The target is ribosome-binding factor A from Ruthia magnifica subsp. Calyptogena magnifica.

Target sequence: MLEQTSYRVERISELIRRELTLLLKTTTKDPRLSGVMITDVLASRDLSSAKVFYTVTKEDRTVVEPILSKASGFFRSRLSKTLDLRHTPALGFIFDSASNTGARIEQLLSKL

Starting binder, the first template: SPTPRQRYMRLLMIVRGTLKRNAATDDEEEHAELRVEFREFIAMAEEFMGEADEGDPEQAKVKRFLQKVVRAVKKHLA

The two are predicted to dock like this:
């Protein structure tokens, strides 16, 4: 039971990451979002919410953050239709710096 | 077309994912697949590094980090 629940949460998290990446590329027409990349998604165990980590490569995060926040309902609605979920997680966008990603890579390199 | 920063971040996400899976499994068939992914990462990273403008401090910094990563991955594959 717990193992099956963990697998489902991780699978849904990856599906959300893929779909949001696609939506940012194909559906959102705001040029200020063209440099946004989804780096990770962590859905809660009960799937009521999902932390969506992102980084920016063009605009400053202070420009991007409110646009993503205002669009969260649109993204949630599209995820509900695409992923055929009975209950789609509410999305919270969290900025992920390049230095955090680099530090994680260094940790993983030490395990080679 | 993607900017240098977009290309760099994509490389970091690729190698992070490959490294995570490598650390999480002891399955020999999966490790064989991961060796292919590591080689593909090296090719992409070396292409990016060859195009980097060393006169730009930010690109020089990211090139040095990628060199460190590539060196560690190559040692692992040897």
């Amino acid at each position: 039971m717990l193992e099956q629940t963990s697998y489902r949460v991780e699978r849904i998290s990856e599906l959300i990451r893929r779909e949001l990446t696609l939506l940012l590329k194909t559906t959102t027409k705001d040029p200020r979002l063209s440099g946004v990349m989804i780096t990770d998604v962590l859905a809660s165990r009960d799937l009521s919410s999902a932390k969506v980590f992102y980084t920016v490569t063009k605009e400053d995060r202070t420009v991007v953050e409110p646009i993503l926040s205002k669009a969260s309902g649109f993204f949630r609605s599209r995820l509900s239709k695409t992923l055929d979920l009975r209950h789609t997680p509410a999305l919270g966008f969290i900025f992920d710096s390049a230095s955090n990603t680099g530090a994680r890579i260094e940790q993983l390199l030490s395990k080679l | 077309s993607p900017t240098p920063r977009q290309r760099y971040m994509r490389l970091l996400m690729i190698v992070r994912g490959t490294l995570k899976r490598n650390a999480a499994t002891d399955d020999e068939e999966e490790h064989a697949e991961l060796r292919v992914e590591f080689r593909e990462f090296i090719a992409m990273a070396e292409e990016f590094m060859g195009e980097a403008d060393e006169g730009d401090p930010e690109q020089a910094k990211v090139k040095r980090f990628l060199q460190k990563v590539v060196r560690a991955v190559k040692k692992h594959l040897a």

All structures and effects described here are computed, not measured by experiment.

How would you characterise the impact of the binder replacements K20R and F38G on the bound state?

Prediction: The modelled bound state is destabilised. In helix 1, R20 keeps the lysine's contact with target L108 and adds salt bridges to target E10 and D40, plus a hydrogen bond to the target's V41 backbone. In helix 2, F38 only grazes target L112, and G38 has no lasting contact. Binder R5 and V69 each lose an interaction. Glycine may loosen the fold enough to outweigh the new bonds, but the two effects cannot be separated. The template stays.

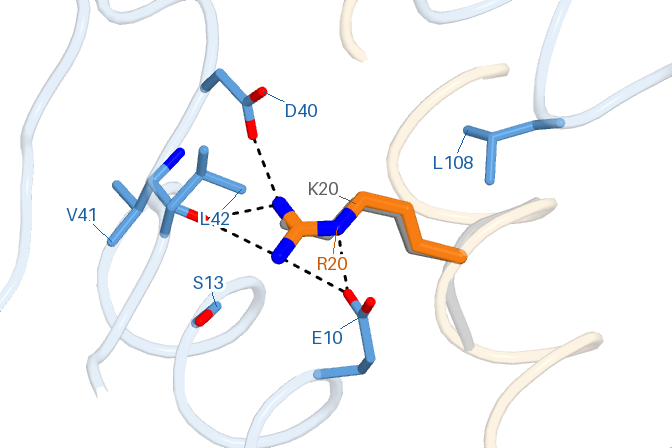
K20R, with the old side chain in grey, the new in orange, and target residues including E10, D40, V41 and L108 in blue. Here and below, any dashes link polar atoms that lie close in one sampled model; the text counts only contacts that most of the models share.

Does the R16G design gain or lose affinity for the target?

Prediction: Neither; computed affinity is about the same. R16, in helix 1, lies against target R104 and I105, bringing two positive charges together, whereas glycine only brushes target I105 and L108. Relief from repulsion plausibly offsets the lost packing. The template keeps R16.

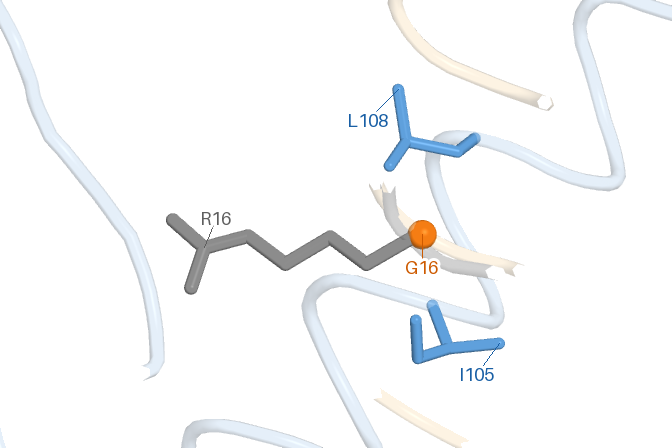
R16G beside target I105 and L108.

Does A23H damage binding to the target?

Prediction: It doesn't; binding is expected to hold steady. A23, in helix 1, scarcely reaches target K111. Histidine rests against target L108, K111 and L112 and hydrogen-bonds to the backbone of that L108. These extra contacts bring no clear benefit, and the replacement is not kept.

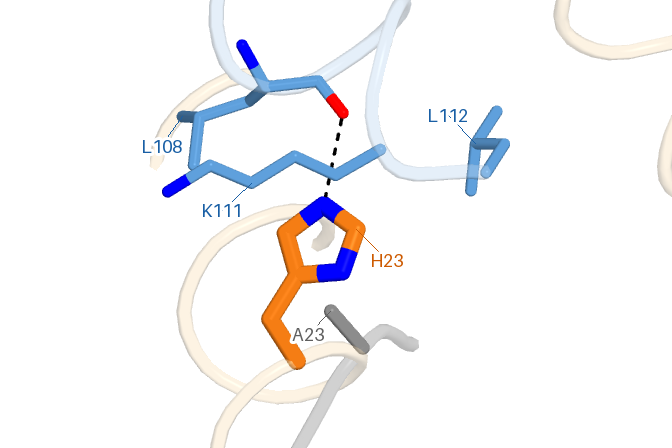
A23H with target L108, K111 and L112.

What impact does R10E have on the bound state?

Prediction: The modelled bound state is greatly stabilised. The helix 1 arginine lies against target M37, while glutamate instead forms a salt bridge with target R17. Reversing the charge probably suits this basic neighbour. Elsewhere, binder R16 gains a hydrogen bond to target T101 and binder R21 meets target Y7 and E10, although binder R5 and Q6 lose contacts with target V56 and T57. This design becomes the template.

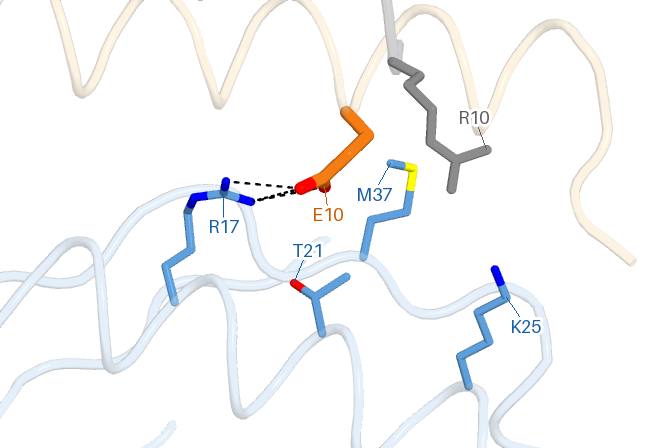
R10E among target R17, T21, K25 and M37.

Does the design combining R5F and M13I gain or lose affinity?

Prediction: It is predicted to gain affinity. In helix 1, R5 has no steady partner in the template, whereas F5 rests on target T57. I13 keeps methionine's contacts with target R17 and T39 and adds target M37. Binder Q6 and M9 also gain packing, while binder E10 loses its salt bridge. Better nonpolar fit may explain the gain, though neither replacement can be credited alone. Both join R10E in the template.

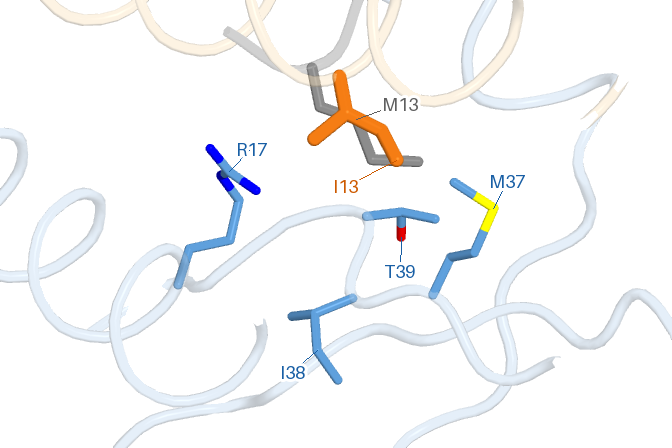
M13I facing target R17, M37, I38 and T39.

Would you assess A24N as damaging to binding?

Prediction: Yes; predicted binding suffers. A24, at the end of helix 1, sits against target Y7. Asparagine touches target E10 instead, and binder K20 and R21 lose their packing with target D40 and E14. A larger polar group, less suited to a helix, seems a poor substitute for a methyl beside an aromatic ring. A24 stays.

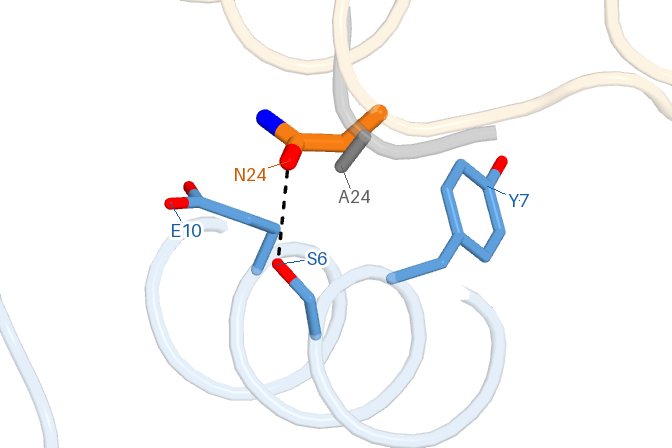
A24N near target S6, Y7 and E10.

How does F65K affect the bound state?

Prediction: The computed bound state is destabilised. From helix 3, F65 covers G102, I105 and E106 on a target helix. Lysine finds no lasting partner, even with that glutamate nearby, and binder I13, V15 and K20 each lose a contact. A broad ring probably fills the space over the target's glycine better than a flexible, charged chain. The template retains F65.

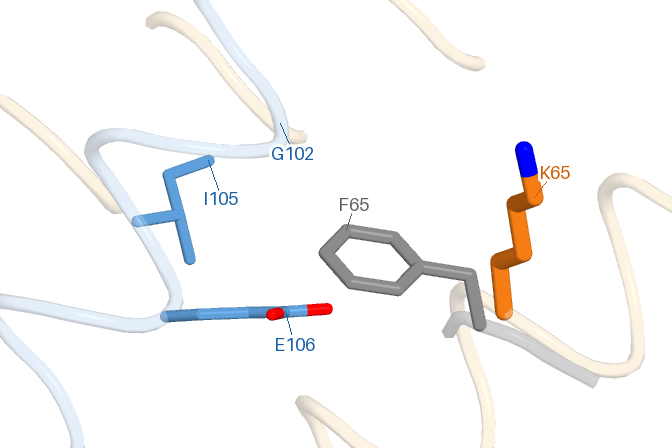
F65K opposite target G102, I105 and E106.

Can you tell whether the I13W design gains or loses affinity?

Prediction: It loses a great deal of predicted affinity. I13 fits against target R17, M37 and T39. Tryptophan gives up the first of these, reaches target T55 and hydrogen-bonds to target D96. However, binder F5 loses its packing against target T57, and binder Q6 loses its hydrogen bond there and its contact with target M37. The bulky ring appears to displace the start of helix 1. I13 stays.

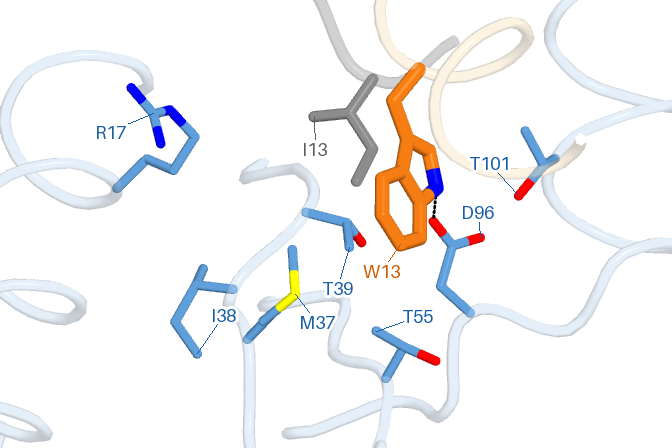
I13W with target residues including R17, M37, T39, T55 and D96.

Do L12F and L34M together damage binding?

Prediction: They do; modelled binding suffers. In helix 1, F12 touches target T101 and I105 just as leucine does, and either residue at position 34 in helix 2 only skims target Y7. Binder Q6, I13 and K20 lose some packing. The larger ring might shift helix 1, but the contacts do not reveal which replacement is responsible. Neither is kept.

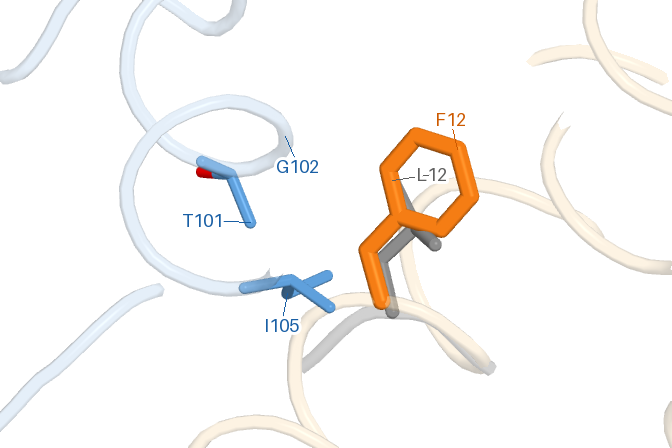
L12F beside target T101, G102 and I105.

How would you characterise the impact of R16L on the bound state?

Prediction: The bound state is expected to be stabilised. Leucine keeps arginine's packing against target D40, R104 and I105, giving up a hydrogen bond to target T101. Binder R21 gains a salt bridge with target E14, though binder K20 and F65 each lose a contact. Leucine probably helps by removing a positive charge near target R104 while preserving the packing that glycine sacrifices. R16L enters the template.

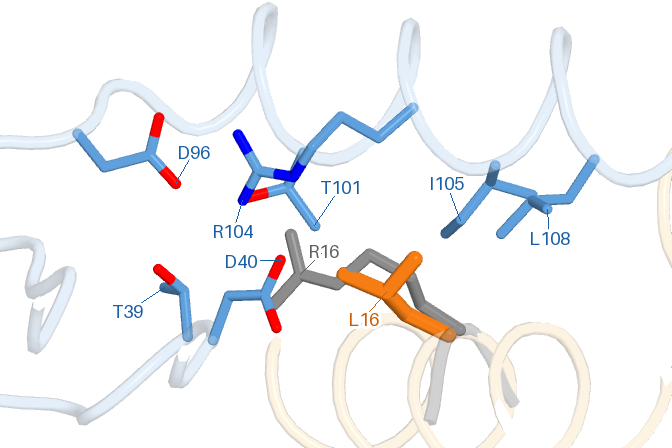
R16L among target residues including D40, T101, R104 and I105.

Does the A24G design gain or lose affinity for the target?

Prediction: It loses computed affinity. In this template, A24 nestles against target S6, Y7 and E10, while glycine retains only a faint touch on the tyrosine. Binder R21 also loses packing with target Y7, E10 and R11. The methyl group likely both fills a small space and steadies the helix end, which would also fit the result for asparagine. A24 is retained.

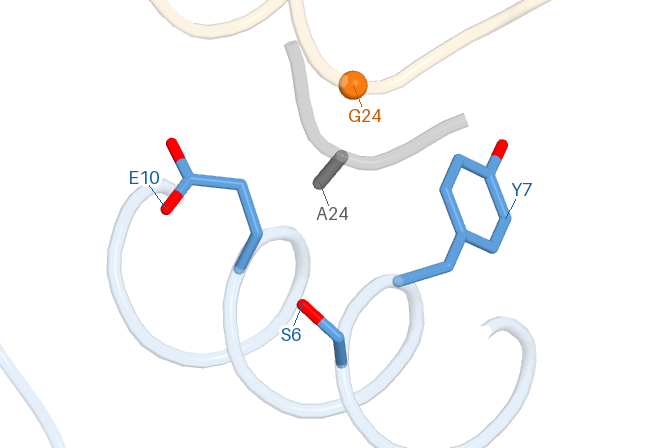
A24G alongside target S6, Y7 and E10.

Is L12M damaging to binding?

Prediction: It isn't; predicted binding is essentially unchanged. Methionine meets target T101 and I105 as leucine does, although binder A24 loses contact with target E10. A flexible nonpolar chain of similar size seems to serve equally well here. The template keeps L12.

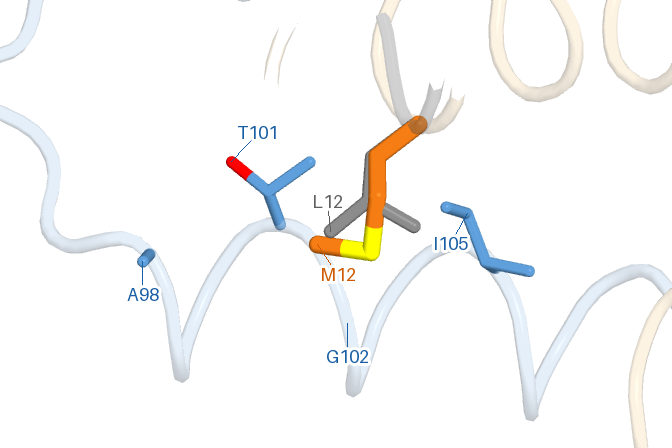
L12M with target A98, T101, G102 and I105.

What does I13Y do to the bound state?

Prediction: The modelled bound state is strongly destabilised. Tyrosine keeps target T39 and reaches target T101, but abandons isoleucine's contacts with target R17 and M37. Binder L16 and K20 lose their packing against target D40, and K20 also loses its hydrogen bond to the target's V41 backbone. As with tryptophan, a large ring probably keeps helix 1 from settling against the target's strand. The template is unchanged.

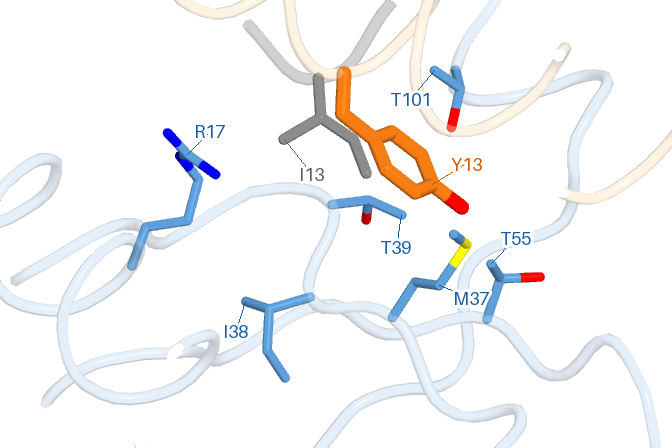
I13Y facing target residues including R17, M37, T39 and T101.

Is affinity gained or lost when I13F is combined with E37D?

Prediction: Much predicted affinity is lost. F13 keeps isoleucine's partners and adds target I38 and T101, and the salt bridge from binder E10 to target R17 returns. Yet binder Q6, M9 and L16 each lose a contact. In helix 2, D37 loses glutamate's marginal touch on target R18. An effect of E37D cannot be excluded, but the other aromatics at position 13 suggest crowding there, despite the added contacts. Neither replacement is carried forward.

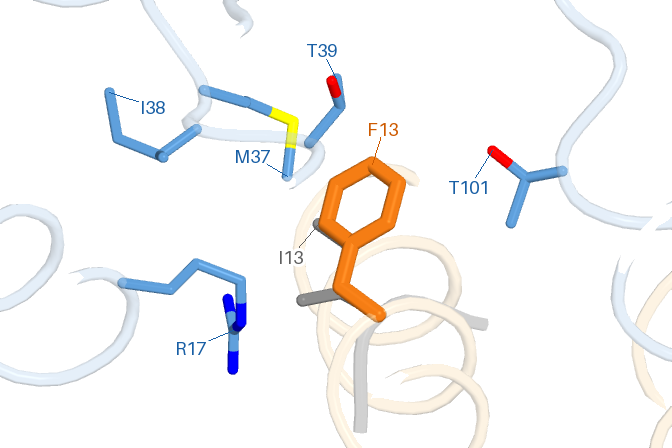
I13F among target R17, M37, I38, T39 and T101.

Does E30V harm binding to the target?

Prediction: It doesn't; computed binding is about the same. Both glutamate and valine at this helix 2 position lean on target Y7, so that contact apparently needs no charge. Binder R21 and A24 lose contacts with target R11 and S6 at no clear cost. E30 stays.

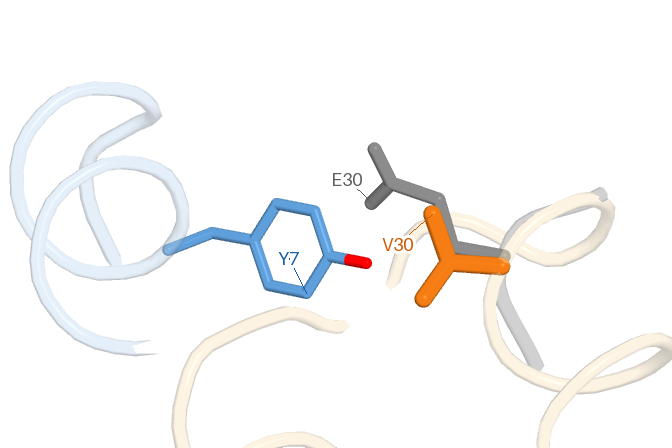
E30V next to target Y7.

How would you characterise the joint impact of F5W and F65V on the bound state?

Prediction: The computed bound state is destabilised. F5 spans target T57 and A98, while tryptophan keeps only the latter. Valine loses the contacts that F65 makes with target G102 and E106, probably because it is too short. That agrees with the cost of removing the ring in F65K, though F5W may contribute too. The template keeps both phenylalanines.

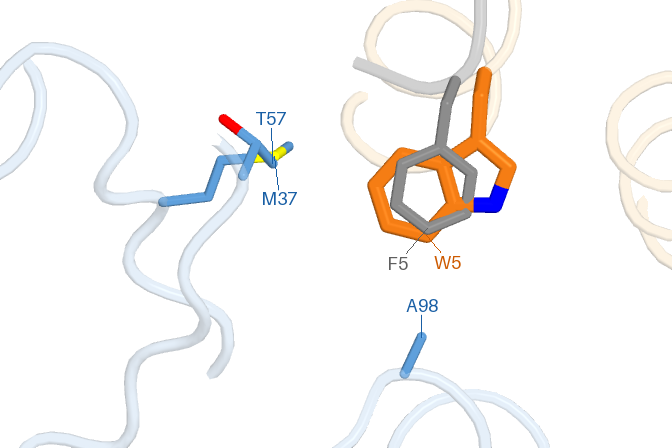
F5W near target M37, T57 and A98.

Does the design with F5Y and L19R gain or lose affinity?

Prediction: It is expected to lose affinity sharply. Y5 holds target T57 but lets go of target A98. In helix 1, L19 lies against a cluster of target leucines, L108, L109 and L112, whereas arginine keeps only the first and meets target K111. Binder L12, I13 and V15 lose contacts as well. Placing a positive charge on a nonpolar patch beside a lysine is a likely cause, although this pairing does not isolate it. Neither replacement is kept.

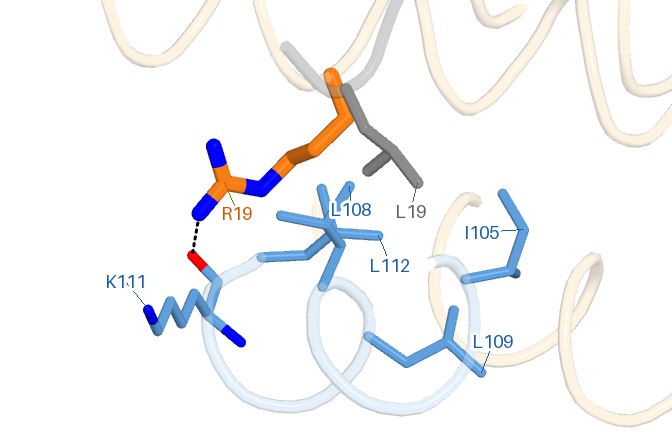
L19R with target I105, L108, L109, K111 and L112.

Would you assess I13A as damaging to binding?

Prediction: No; modelled binding holds about level. Alanine still touches target R17 and T39 but lacks isoleucine's contact with target M37. Binder F65 regains target I105, while binder R21 loses its salt bridge to target E14. Position 13 seems to tolerate a smaller side chain far better than an aromatic one. The template retains I13.

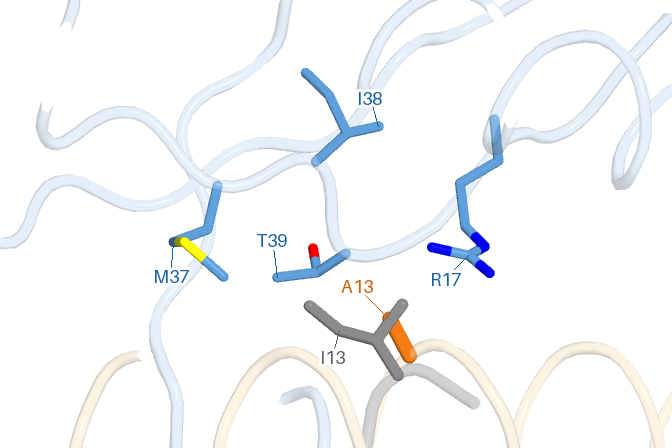
I13A beside target R17, M37, I38 and T39.

The best design overall carries R5F, R10E, M13I and R16L, and is predicted to bind far better than the starting binder.

Its sequence: SPTPFQRYMELLIIVLGTLKRNAATDDEEEHAELRVEFREFIAMAEEFMGEADEGDPEQAKVKRFLQKVVRAVKKHLA

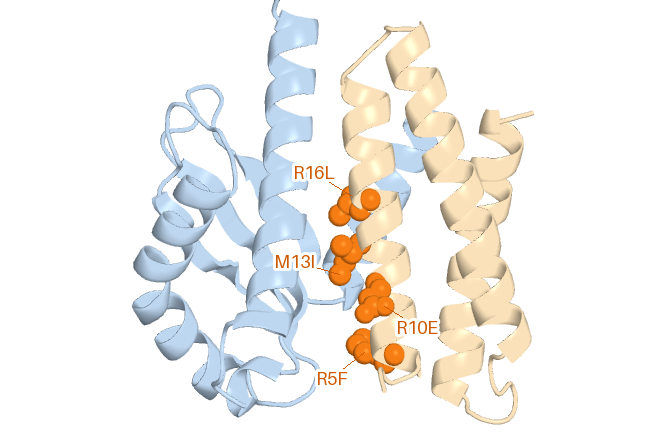
The whole final complex, with the target in pale blue, the binder in pale orange and the side chains that differ from the start as orange spheres.

The predictions favour a binder that lays a nonpolar face against the target's C-terminal region, from T101 to L112. Binder L12, V15, L16 and L19 supply it from helix 1, supported by F65, V69 and A72 in helix 3, where K68 also pairs with target E106. Leucine is preferred to arginine at binder position 16, beside target R104. Position 12 accepts leucine or methionine, and position 65 does best with phenylalanine among the residues tried.

Against the target strand bearing M37 and T39, binder position 13 favours a small or medium nonpolar side chain, such as alanine or isoleucine. Glutamate is strongly preferred to arginine at binder position 10, near target R17, although their salt bridge is absent from the final model. Binder F5 covers target T57 and A98, with a benefit seen only alongside M13I. Further along helix 1, binder K20 forms salt bridges with target E10 and D40, binder R21 forms one with target E14, and alanine suits binder position 24 beside target Y7.

The predictions argue against aromatic rings at binder position 13, glycine or asparagine at 24, removal of the ring at 65 and, less certainly, a positive charge at 19. They favour side chains that fit while leaving the rest of the interface seated, since extra contacts at one position do not by themselves improve predicted binding.